# Antibody variants against a nucleic acid-binding protein from Agaricomycetes

Target, the nucleic acid-binding protein: MPPMILQGIVTKSGFMRKTATVTVTRWVVHKITGKRIQRSRKFLVHDEQNKLRQDDLITIQNCPPVSAKKRFTLKHILKSPFAERELSRARFAEGNATPSTSASSGAQAA

Starting Fv, with heavy (HC) and light (LC) chains each numbered sequentially: VH: QVQLVQSGAEVKKPGSSVKVSCKASGGTSIFYQIHWVRQAPGQGLEWIGRIVPWVDLINYNQKFKGRATITADKSTSTAYMELSSLRSEDTAVYYCARIDLLSGPPGEYWGQGTLVTVSS VL: QIQLTQSPSSLSASVGDRVTITCSASSSVQYMYWYQQKPGKAPKAWIYYADILDSGVPSRFSGSGSGTDYTLTISSLQPEDFATYYCQQRDSYPWTFGGGTKVEIK

Predicted starting complex, target first:
């Protein structure tokens, strides 16, 4: 099976080593109306290098259980508010800034 | 080029509720946050709370927990802040601010403010 | 929550003066943010990440500091700089603002 990759925001970090709480959005089908609706879920995510901070925009992927409740790991940091100063310093020094990502798609489920 | 337009000024009696709207135009990303901040006449800025609509994540300042309700309607690009059990101390200009997470620094936009006057 | 104390609460200065505003946090923050607000207007983002000016902010403004102590400096005060300036932290919720510093022109 291909790995499940989800986009989310870090809601809590620093409470446990190598662990962050990440809120993600998934599309589900509402049983009564039959419409696709968004539902949010919180997952414990493995952060091997302890680099996640609250409000980081990231991707996570499923993995073999790291512990009883950790079945996802950090895949990519898409935008980090706390790392943004280093990006701004790079833009000032070189006169060019590389945009982190452009997220124009509306689809959340792959 | 994001623009935030808030609903008009309101005069309210103590004990009632107010719901302020904040409509965005020109935004291209769903990865944004809406923050609510108020300012009493002649006073400083006070953070009320925020919402991250694409994950339904909401944080409130403890001072307003139980009285403030922040919601968003993604289909209309409109955020709302409702404050209940109004008192005269709630007289203030209420601002919404949008922070776009994927735009270059900083993608921060403010509404024009909504004056809410609470008087008997 | 993290409390921010701005100093002075107000000041009066002449055009051309160097003006310094300080912001002291009750605990260490990674970056301080600054806003300019003129009467009757919404706050404007002014300085991000302690020392990065927002676009359109004149180069006479600068920010500095780290940890708990941050400053905003205007090297040569101009008539259009007369406003109230606020510091803000984003390290933890609730986000908090300093009490503001009103800059008046003599």
């Amino acid at each position: 099976m291909p790995p499940m990759i989800l986009q989310g925001i870090v809601t809590k970090s620093g409470f446990m080593r190598k662990t962050a709480t990440v809120t993600v959005t998934r599309w589900v089908v509402h049983k009564i109306t039959g419409k696709r609706i968004q539902r949010s879920r919180k997952f414990l995510v493995h952060d091997e290098q302890n680099k996640l901070r609250q409000d980081d925009l990231i991707t996570i992927q499923n993995c073999p259980p790291v512990s009883a409740k950790k079945r996802f790991t950090l895949k990519h940091i898409l935008k980090s508010p706390f790392a943004e100063r280093e990006l701004s310093r790079a833009r000032f020094a070189e006169g060019n800034a590389t945009p982190s990502t452009s997220a124009s798609s509306g689809a959340q489920a792959a | 080029q994001v623009q935030l337009v808030q609903s008009g000024a309101e005069v309210k009696k103590p004990g009632s509720s107010v719901k302020v709207s904040c409509k965005a135009s020109g935004g291209t990303s769903i990865f944004y946050q809406i923050h609510w901040v108020r300012q009493a006449p002649g006073q400083g800025l006070e953070w009320i709370g925020r919402i991250v609509p694409w994950v339904d994540l909401i944080n409130y300042n403890q001072k307003f927990k139980g009285r403030a309700t922040i919601t968003a309607d993604k289909s209309t690009s409109t955020a709302y802040m409702e404050l209940s059990s109004l008192r005269s101390e709630d007289t203030a200009v209420y601002y919404c601010a949008r922070i776009d997470l994927l735009s270059g620094p900083p993608g921060e936009y403010w509404g024009q403010g909504t004056l809410v006057t609470v008087s008997s | 929550q993290i409390q921010l104390t701005q100093s002075p609460s107000s000041l009066s200065a002449s055009v051309g003066d160097r003006v310094t505003i300080t912001c002291s946090a009750s605990s260490s923050v990674q970056y301080m943010y600054w806003y300019q607000q003129k009467p009757g207007k919404a706050p404007k983002a002014w300085i991000y990440y302690a020392d990065i000016l927002d676009s359109g902010v004149p180069s006479r403004f600068s920010g500095s500091g780290s940890g708990t102590d941050y400053t905003l400096t205007i090297s040569s005060l101009q008539p259009e700089d007369f406003a109230t300036y606020y510091c803000q932290q984003r390290d933890s919720y609730p986000w908090t603002f300093g009490g503001g510093t009103k800059v008046e022109i003599k």

Every structure here is computed, and effects on binding are estimated from those models rather than measured.

## Charged contacts and the HC loops

What does HC Q33->I + LC Y49->H + LC D91->S do? HC Q33 grazes target I9 and D55, LC Y49 lies against target E84 and R85, and LC D91 forms a salt bridge with target R53.

Predicted binding is much weaker, and no reliable complex emerges. Lost helix packing and the lost charge pair may both contribute. The starting sequence remains the working design.

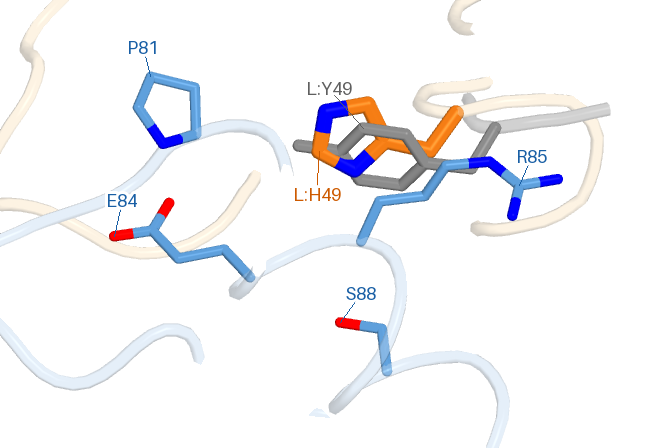
LC Y49->H beside target P81, E84, R85 and S88, with the old side chain gray, the new one orange and target residues blue. Dashes in these pictures mark polar contacts in a single prediction; some don't hold up in repeat predictions, and the text doesn't count them.

How does HC S103->E + HC P105->W fare? In CDR-H3, HC S103 makes a backbone hydrogen bond with target K79, while HC P105 just reaches target E84.

Predicted affinity is lower, and the binder's placement is uncertain. Two larger side chains may crowd this loop or change its shape.

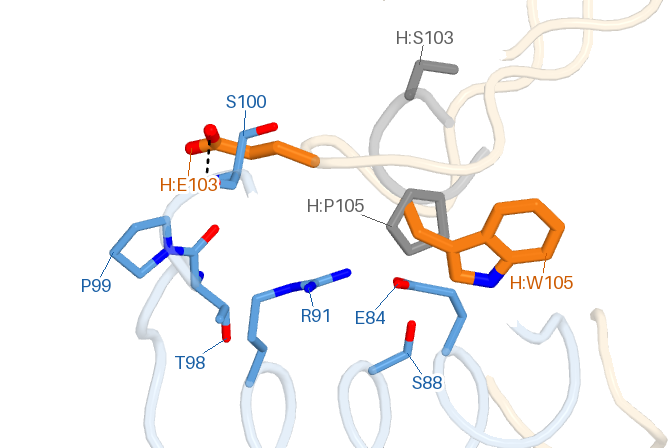
HC S103->E + HC P105->W, with target E84, S88 and R91.

What follows from HC I30->L + HC V55->N + LC W95->Y? HC V55 rests on target T23 and V24 and makes a backbone hydrogen bond with S40. HC I30 has no lasting contact, and LC W95 brushes target D55.

This variant has far weaker predicted binding and no dependable pose. A polar asparagine may suit the strand surface poorly, though the other edits could disturb the loops.

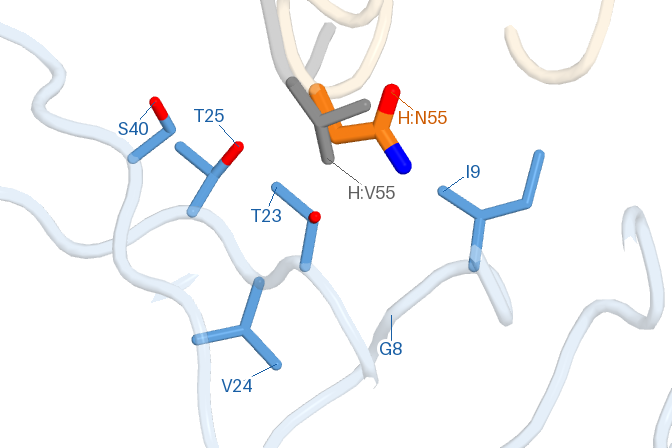
HC V55->N overlaid on the earlier pose, near target T23, V24 and S40.

What happens with HC R50->Y + HC L102->W + LC Y93->L? Target D55 takes a salt bridge from HC R50 and a hydrogen bond from LC Y93, which also covers target Q54. HC L102 touches target L57.

Predicted affinity is far lower, with no clear binding arrangement. A likely cause is that the carboxylate of target D55 loses two polar partners at once.

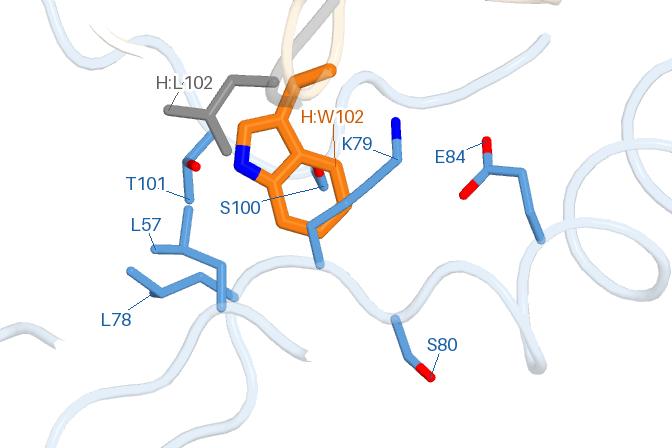
HC L102->W overlaid on the earlier pose, near target L57, L78 and K79.

## The helix and the strand face

Where does LC Y49->N + LC D51->I + LC I52->N lead? All three face the target helix: LC Y49 meets its E84 and R85, LC D51 pairs with R85, and LC I52 skims S88.

Binding is predicted to be much weaker, and the model settles on no pose. Target R85 probably misses both its countercharge and a broad surface to lie against.

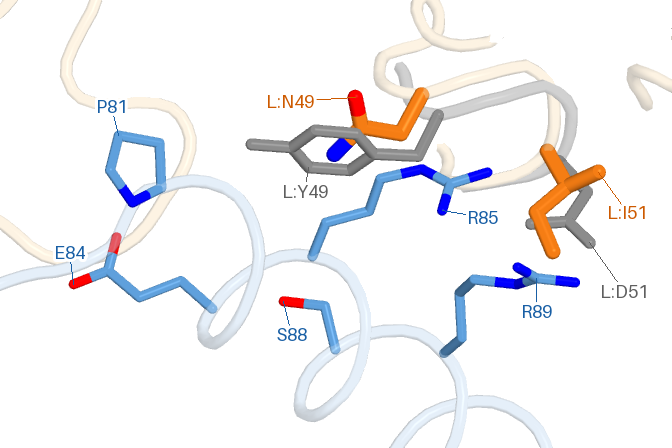
LC Y49->N + LC D51->I, with target E84, R85 and S88.

What is the effect of LC Q30->F + LC Y31->W? Both original residues touch target F82 and hydrogen-bond to its backbone. LC Q30 also bonds to target R53, and LC Y31 leans on target R85.

The result is much lower predicted affinity, without a trustworthy complex. The bulky pair may not fit around target F82.

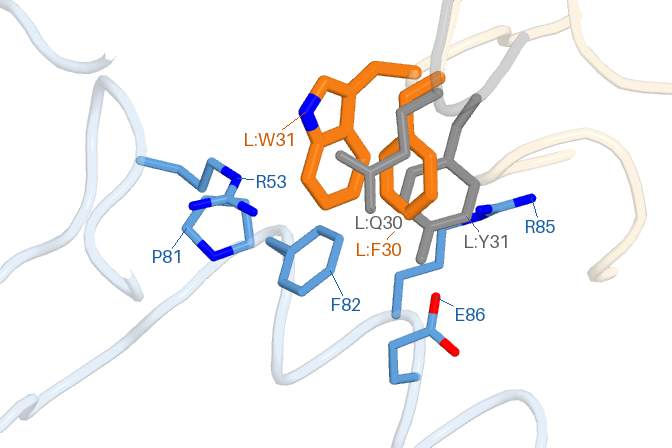
LC Q30->F + LC Y31->W, with target R53, F82 and R85.

How does HC W54->Q + LC Y49->D compare? HC W54 spreads over target Q7, G8, I9 and L57, with a backbone hydrogen bond to T25. LC Y49 sits against target E84 and R85.

Predicted binding is far weaker, and the new contacts cannot be read reliably. Glutamine lacks a flat ring to cover the strands, and aspartate may repel target E84.

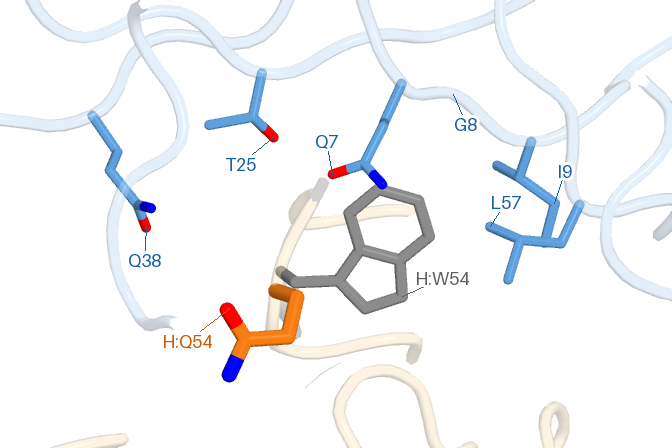
HC W54->Q overlaid on the earlier pose, near target Q7, G8, I9 and L57.

What comes of HC V55->L + LC Q30->Y? HC V55 contacts target T23, V24 and S40, while LC Q30 hydrogen-bonds to target R53 and the F82 backbone.

Predicted binding is stronger, and this variant becomes the working design. In a shifted pose, HC L55 adds packing with target I9 and T25. LC Y30 lies against target F82, R85, R89 and Q108, with a hydrogen bond to E86 and a backbone one to R85. Broader coverage at either site could explain the gain.

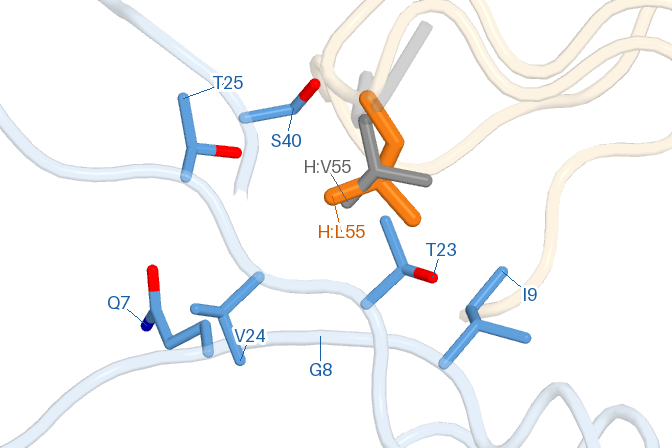
HC V55->L, with target I9, T23, V24, T25 and S40.

## The aromatic contacts of both chains

What does HC F31->Y + HC V52->T change? HC F31 touches target Q7 and L57, and HC V52 touches target I9.

Affinity is predicted to be much lower than the working design's, with no convincing pose. Each edit brings a hydroxyl to a largely nonpolar patch, where it may shed water without finding a partner.

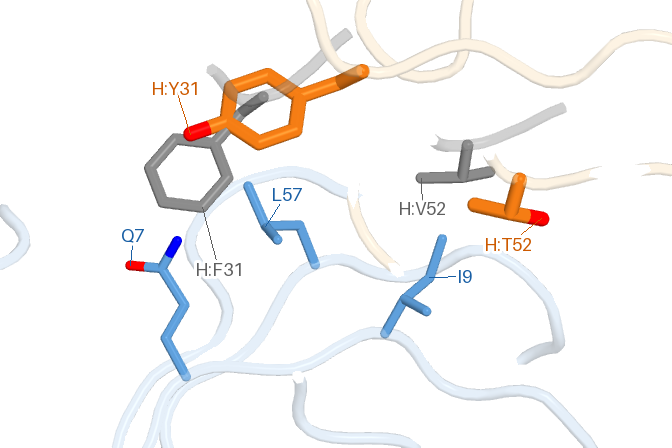
HC F31->Y + HC V52->T, with target Q7, I9 and L57.

How does the complex respond to HC W54->Y + LC Y49->N + LC D51->S? HC W54 covers the strands around target I9. LC Y49 now both touches and hydrogen-bonds to target E84 and R85, while LC D51 pairs with target R85 and bonds to S88.

Much weaker binding is predicted, and the geometry is unresolved. Removing two partners of target R85 is a plausible cause, although the HC edit may share the blame.

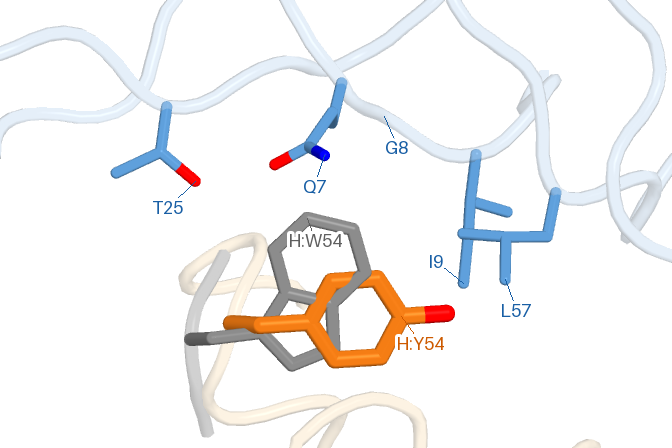
HC W54->Y overlaid on the earlier pose, near target G8, I9 and L57.

What about HC W54->A + LC Y30->W + LC D91->I? HC W54 lies over target Q7, G8, I9 and L57, and LC Y30 runs along the target helix from F82 to R89. LC D91 has no persistent contact in this pose.

The variant's predicted affinity is far lower, and it cannot be placed with confidence. Alanine probably leaves the strand patch uncovered, but its effect cannot be separated from the others.

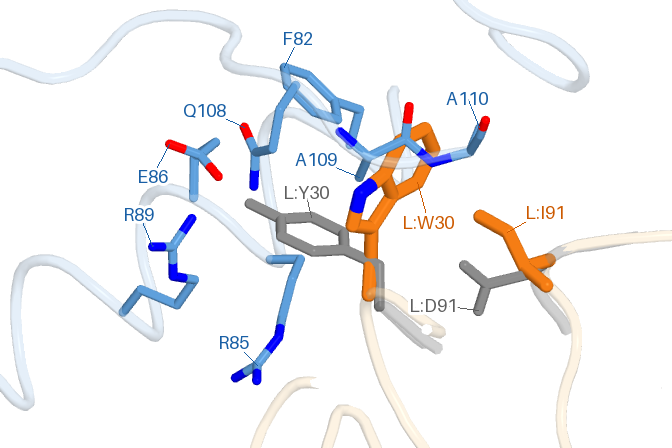
LC Y30->W + LC D91->I overlaid on the earlier pose, near target F82, R85, E86 and R89.

What results from HC W54->F + LC Y31->G? HC W54 occupies the patch around target I9. LC Y31 nestles against target P81, F82 and R85 and hydrogen-bonds to the F82 backbone.

Predicted binding is much weaker, with no well-defined complex. Phenylalanine keeps an aromatic face, whereas glycine removes a side chain and loosens the loop, so the LC edit is the likelier cause.

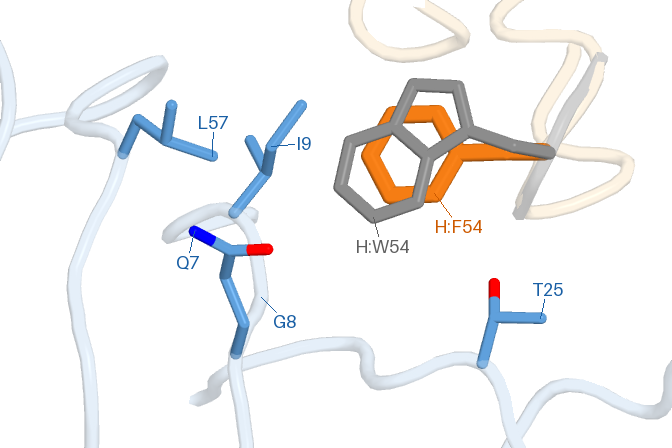
HC W54->F, with target Q7, G8, I9 and L57.

How does LC Y49->W + LC Y93->N turn out? LC Y49 engages target E84 and R85, and LC Y93 rests on target Q54 and D55, hydrogen-bonding to the latter.

Far lower affinity is predicted, and the pose is uncertain. Tryptophan may be too large beside the helix, and asparagine too short to reach target D55.

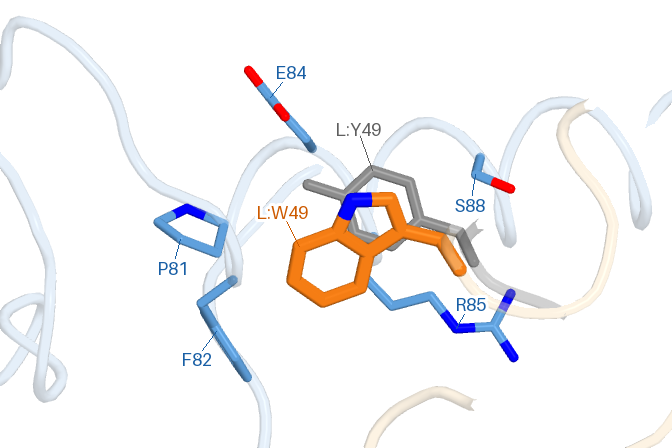
LC Y49->W overlaid on the earlier pose, near target P81, E84 and R85.

## The patches around target F82 and I9

What happens with HC L55->V + LC Y30->Q + LC Y31->L? HC L55 covers target I9 and T23 to T25, LC Y30 follows the target helix, and LC Y31 meets target P81, F82 and R85.

Predicted affinity is higher, making this the working design. HC V55 and LC Q30 touch less of the target than the residues they replace. LC L31 keeps the tyrosine's packing partners without its hydrogen bond. Two edits restore starting residues, so LC Y31->L alone accounts for the advantage over the start. A good nonpolar fit seems to matter more here than the hydrogen bond.

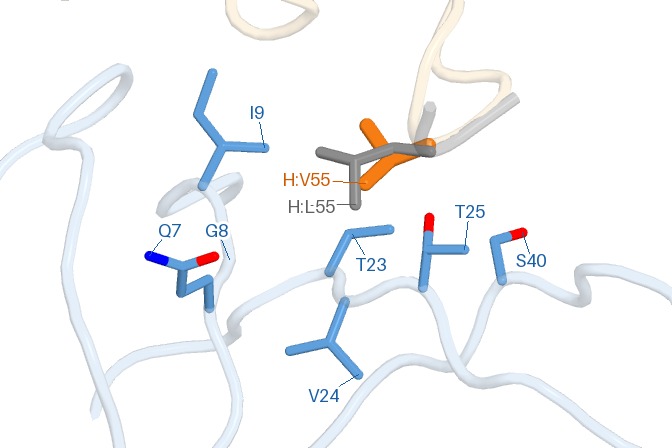
HC L55->V, with target I9, T23, V24 and S40.

How does HC F31->Y + HC R50->K + HC L101->F fare? HC F31 lies on target Q7 and L57, HC R50 pairs with target D55, and HC L101 lightly touches target L57 and K79.

Predicted binding is far weaker. HC K50 keeps the salt bridge, HC Y31 meets target I9 and L57, and HC F101 reaches target I9 and D55, with a backbone hydrogen bond to K79. The pose moves: HC V52 loses target I9, and HC W54 trades target Q7 and G8 for W27 and Q38. The added ring may be pushing CDR-H2 out of its seat.

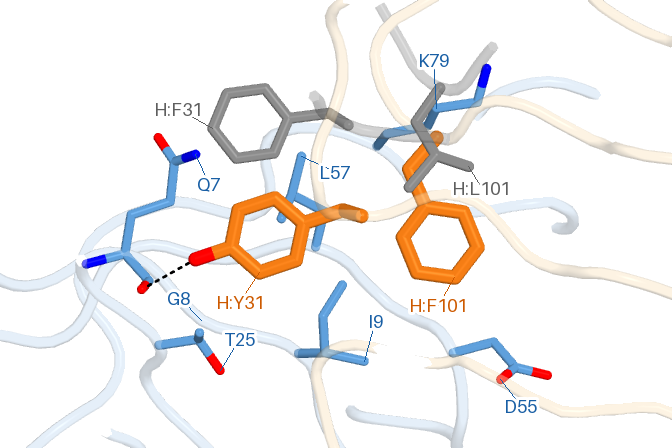
HC F31->Y + HC L101->F, with target Q7, I9, D55, L57 and K79.

What does LC L31->V + LC D91->T do? LC L31 contacts target P81, F82 and R85, while LC D91 only grazes target F82.

This pair gives much lower predicted affinity. LC V31 retains only target F82, which LC T91 still hardly reaches, and the binder shifts so that HC W54 loses target Q7. Valine is probably too short to span the start of the helix, though the lost charge may also matter.

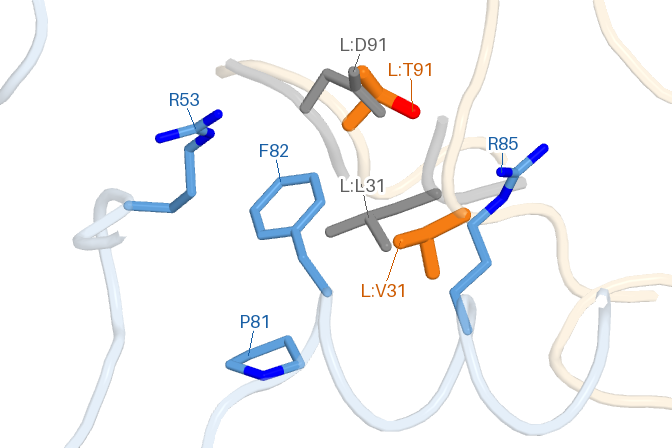
LC L31->V + LC D91->T, with target R53, P81, F82 and R85.

What follows from HC W54->F + LC Y49->L? HC W54 covers target Q7, G8, I9 and L57, and LC Y49 lies against target P81, E84 and R85.

Binding is predicted to be stronger, and both edits enter the working design. HC F54 gives up target Q7 but keeps the other packing and the backbone hydrogen bond to T25. LC L49 touches target E84 and R85, with a backbone hydrogen bond to R85. As the pose adjusts, HC V55 and HC L57 reach target I9, and HC L102 reaches target L78. One or both smaller side chains may let neighbouring residues settle closer.

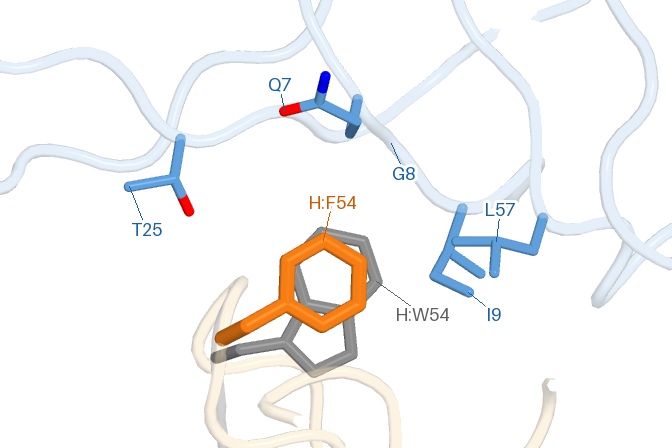
HC W54->F, with target Q7, G8, I9, T25 and L57.

## The whole interface

The best design carries HC W54->F + LC Y31->L + LC Y49->L, and its predicted affinity is far higher than that of the start.

Its sequence: VH: QVQLVQSGAEVKKPGSSVKVSCKASGGTSIFYQIHWVRQAPGQGLEWIGRIVPFVDLINYNQKFKGRATITADKSTSTAYMELSSLRSEDTAVYYCARIDLLSGPPGEYWGQGTLVTVSS VL: QIQLTQSPSSLSASVGDRVTITCSASSSVQLMYWYQQKPGKAPKAWIYLADILDSGVPSRFSGSGSGTDYTLTISSLQPEDFATYYCQQRDSYPWTFGGGTKVEIK

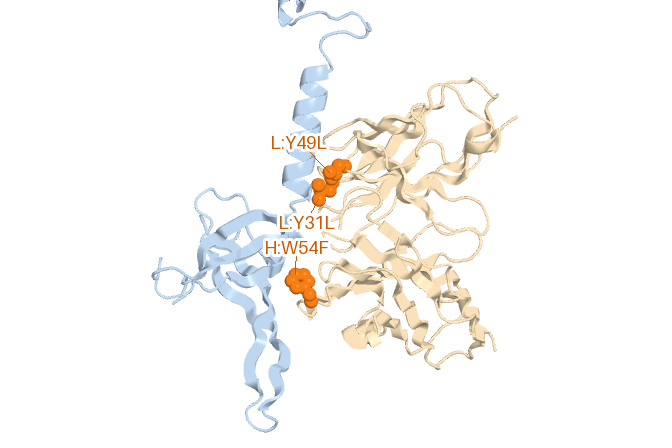
The final complex, with the target pale blue, the binder pale orange and side chains that differ from the start as orange spheres.

On the strand face, the predictions favor nonpolar cover for target G8, I9, T23, V24 and L57. Phenylalanines at HC 31 and HC 54 supply it, supported by aliphatic HC V55, HC L57, HC L101 and HC L102. Target D55 is best served by a positive charge at HC 50 and the hydrogen-bonding ring of LC Y93.

Along the helix, they favor leucine at LC 31 against target P81 and F82, and leucine at LC 49 against target E84 and R85. LC Q30 adds contact with target F82, and acidic LC D51 balances target R85.

The predictions disfavor variants that strip the partners of target D55 or R85, remove the ring at HC 54, add polar groups to the strand patch, shorten LC 31 below leucine, or place tryptophan or small polar residues at LC 49. Because those edits come in combinations, each warning about a single position remains an inference.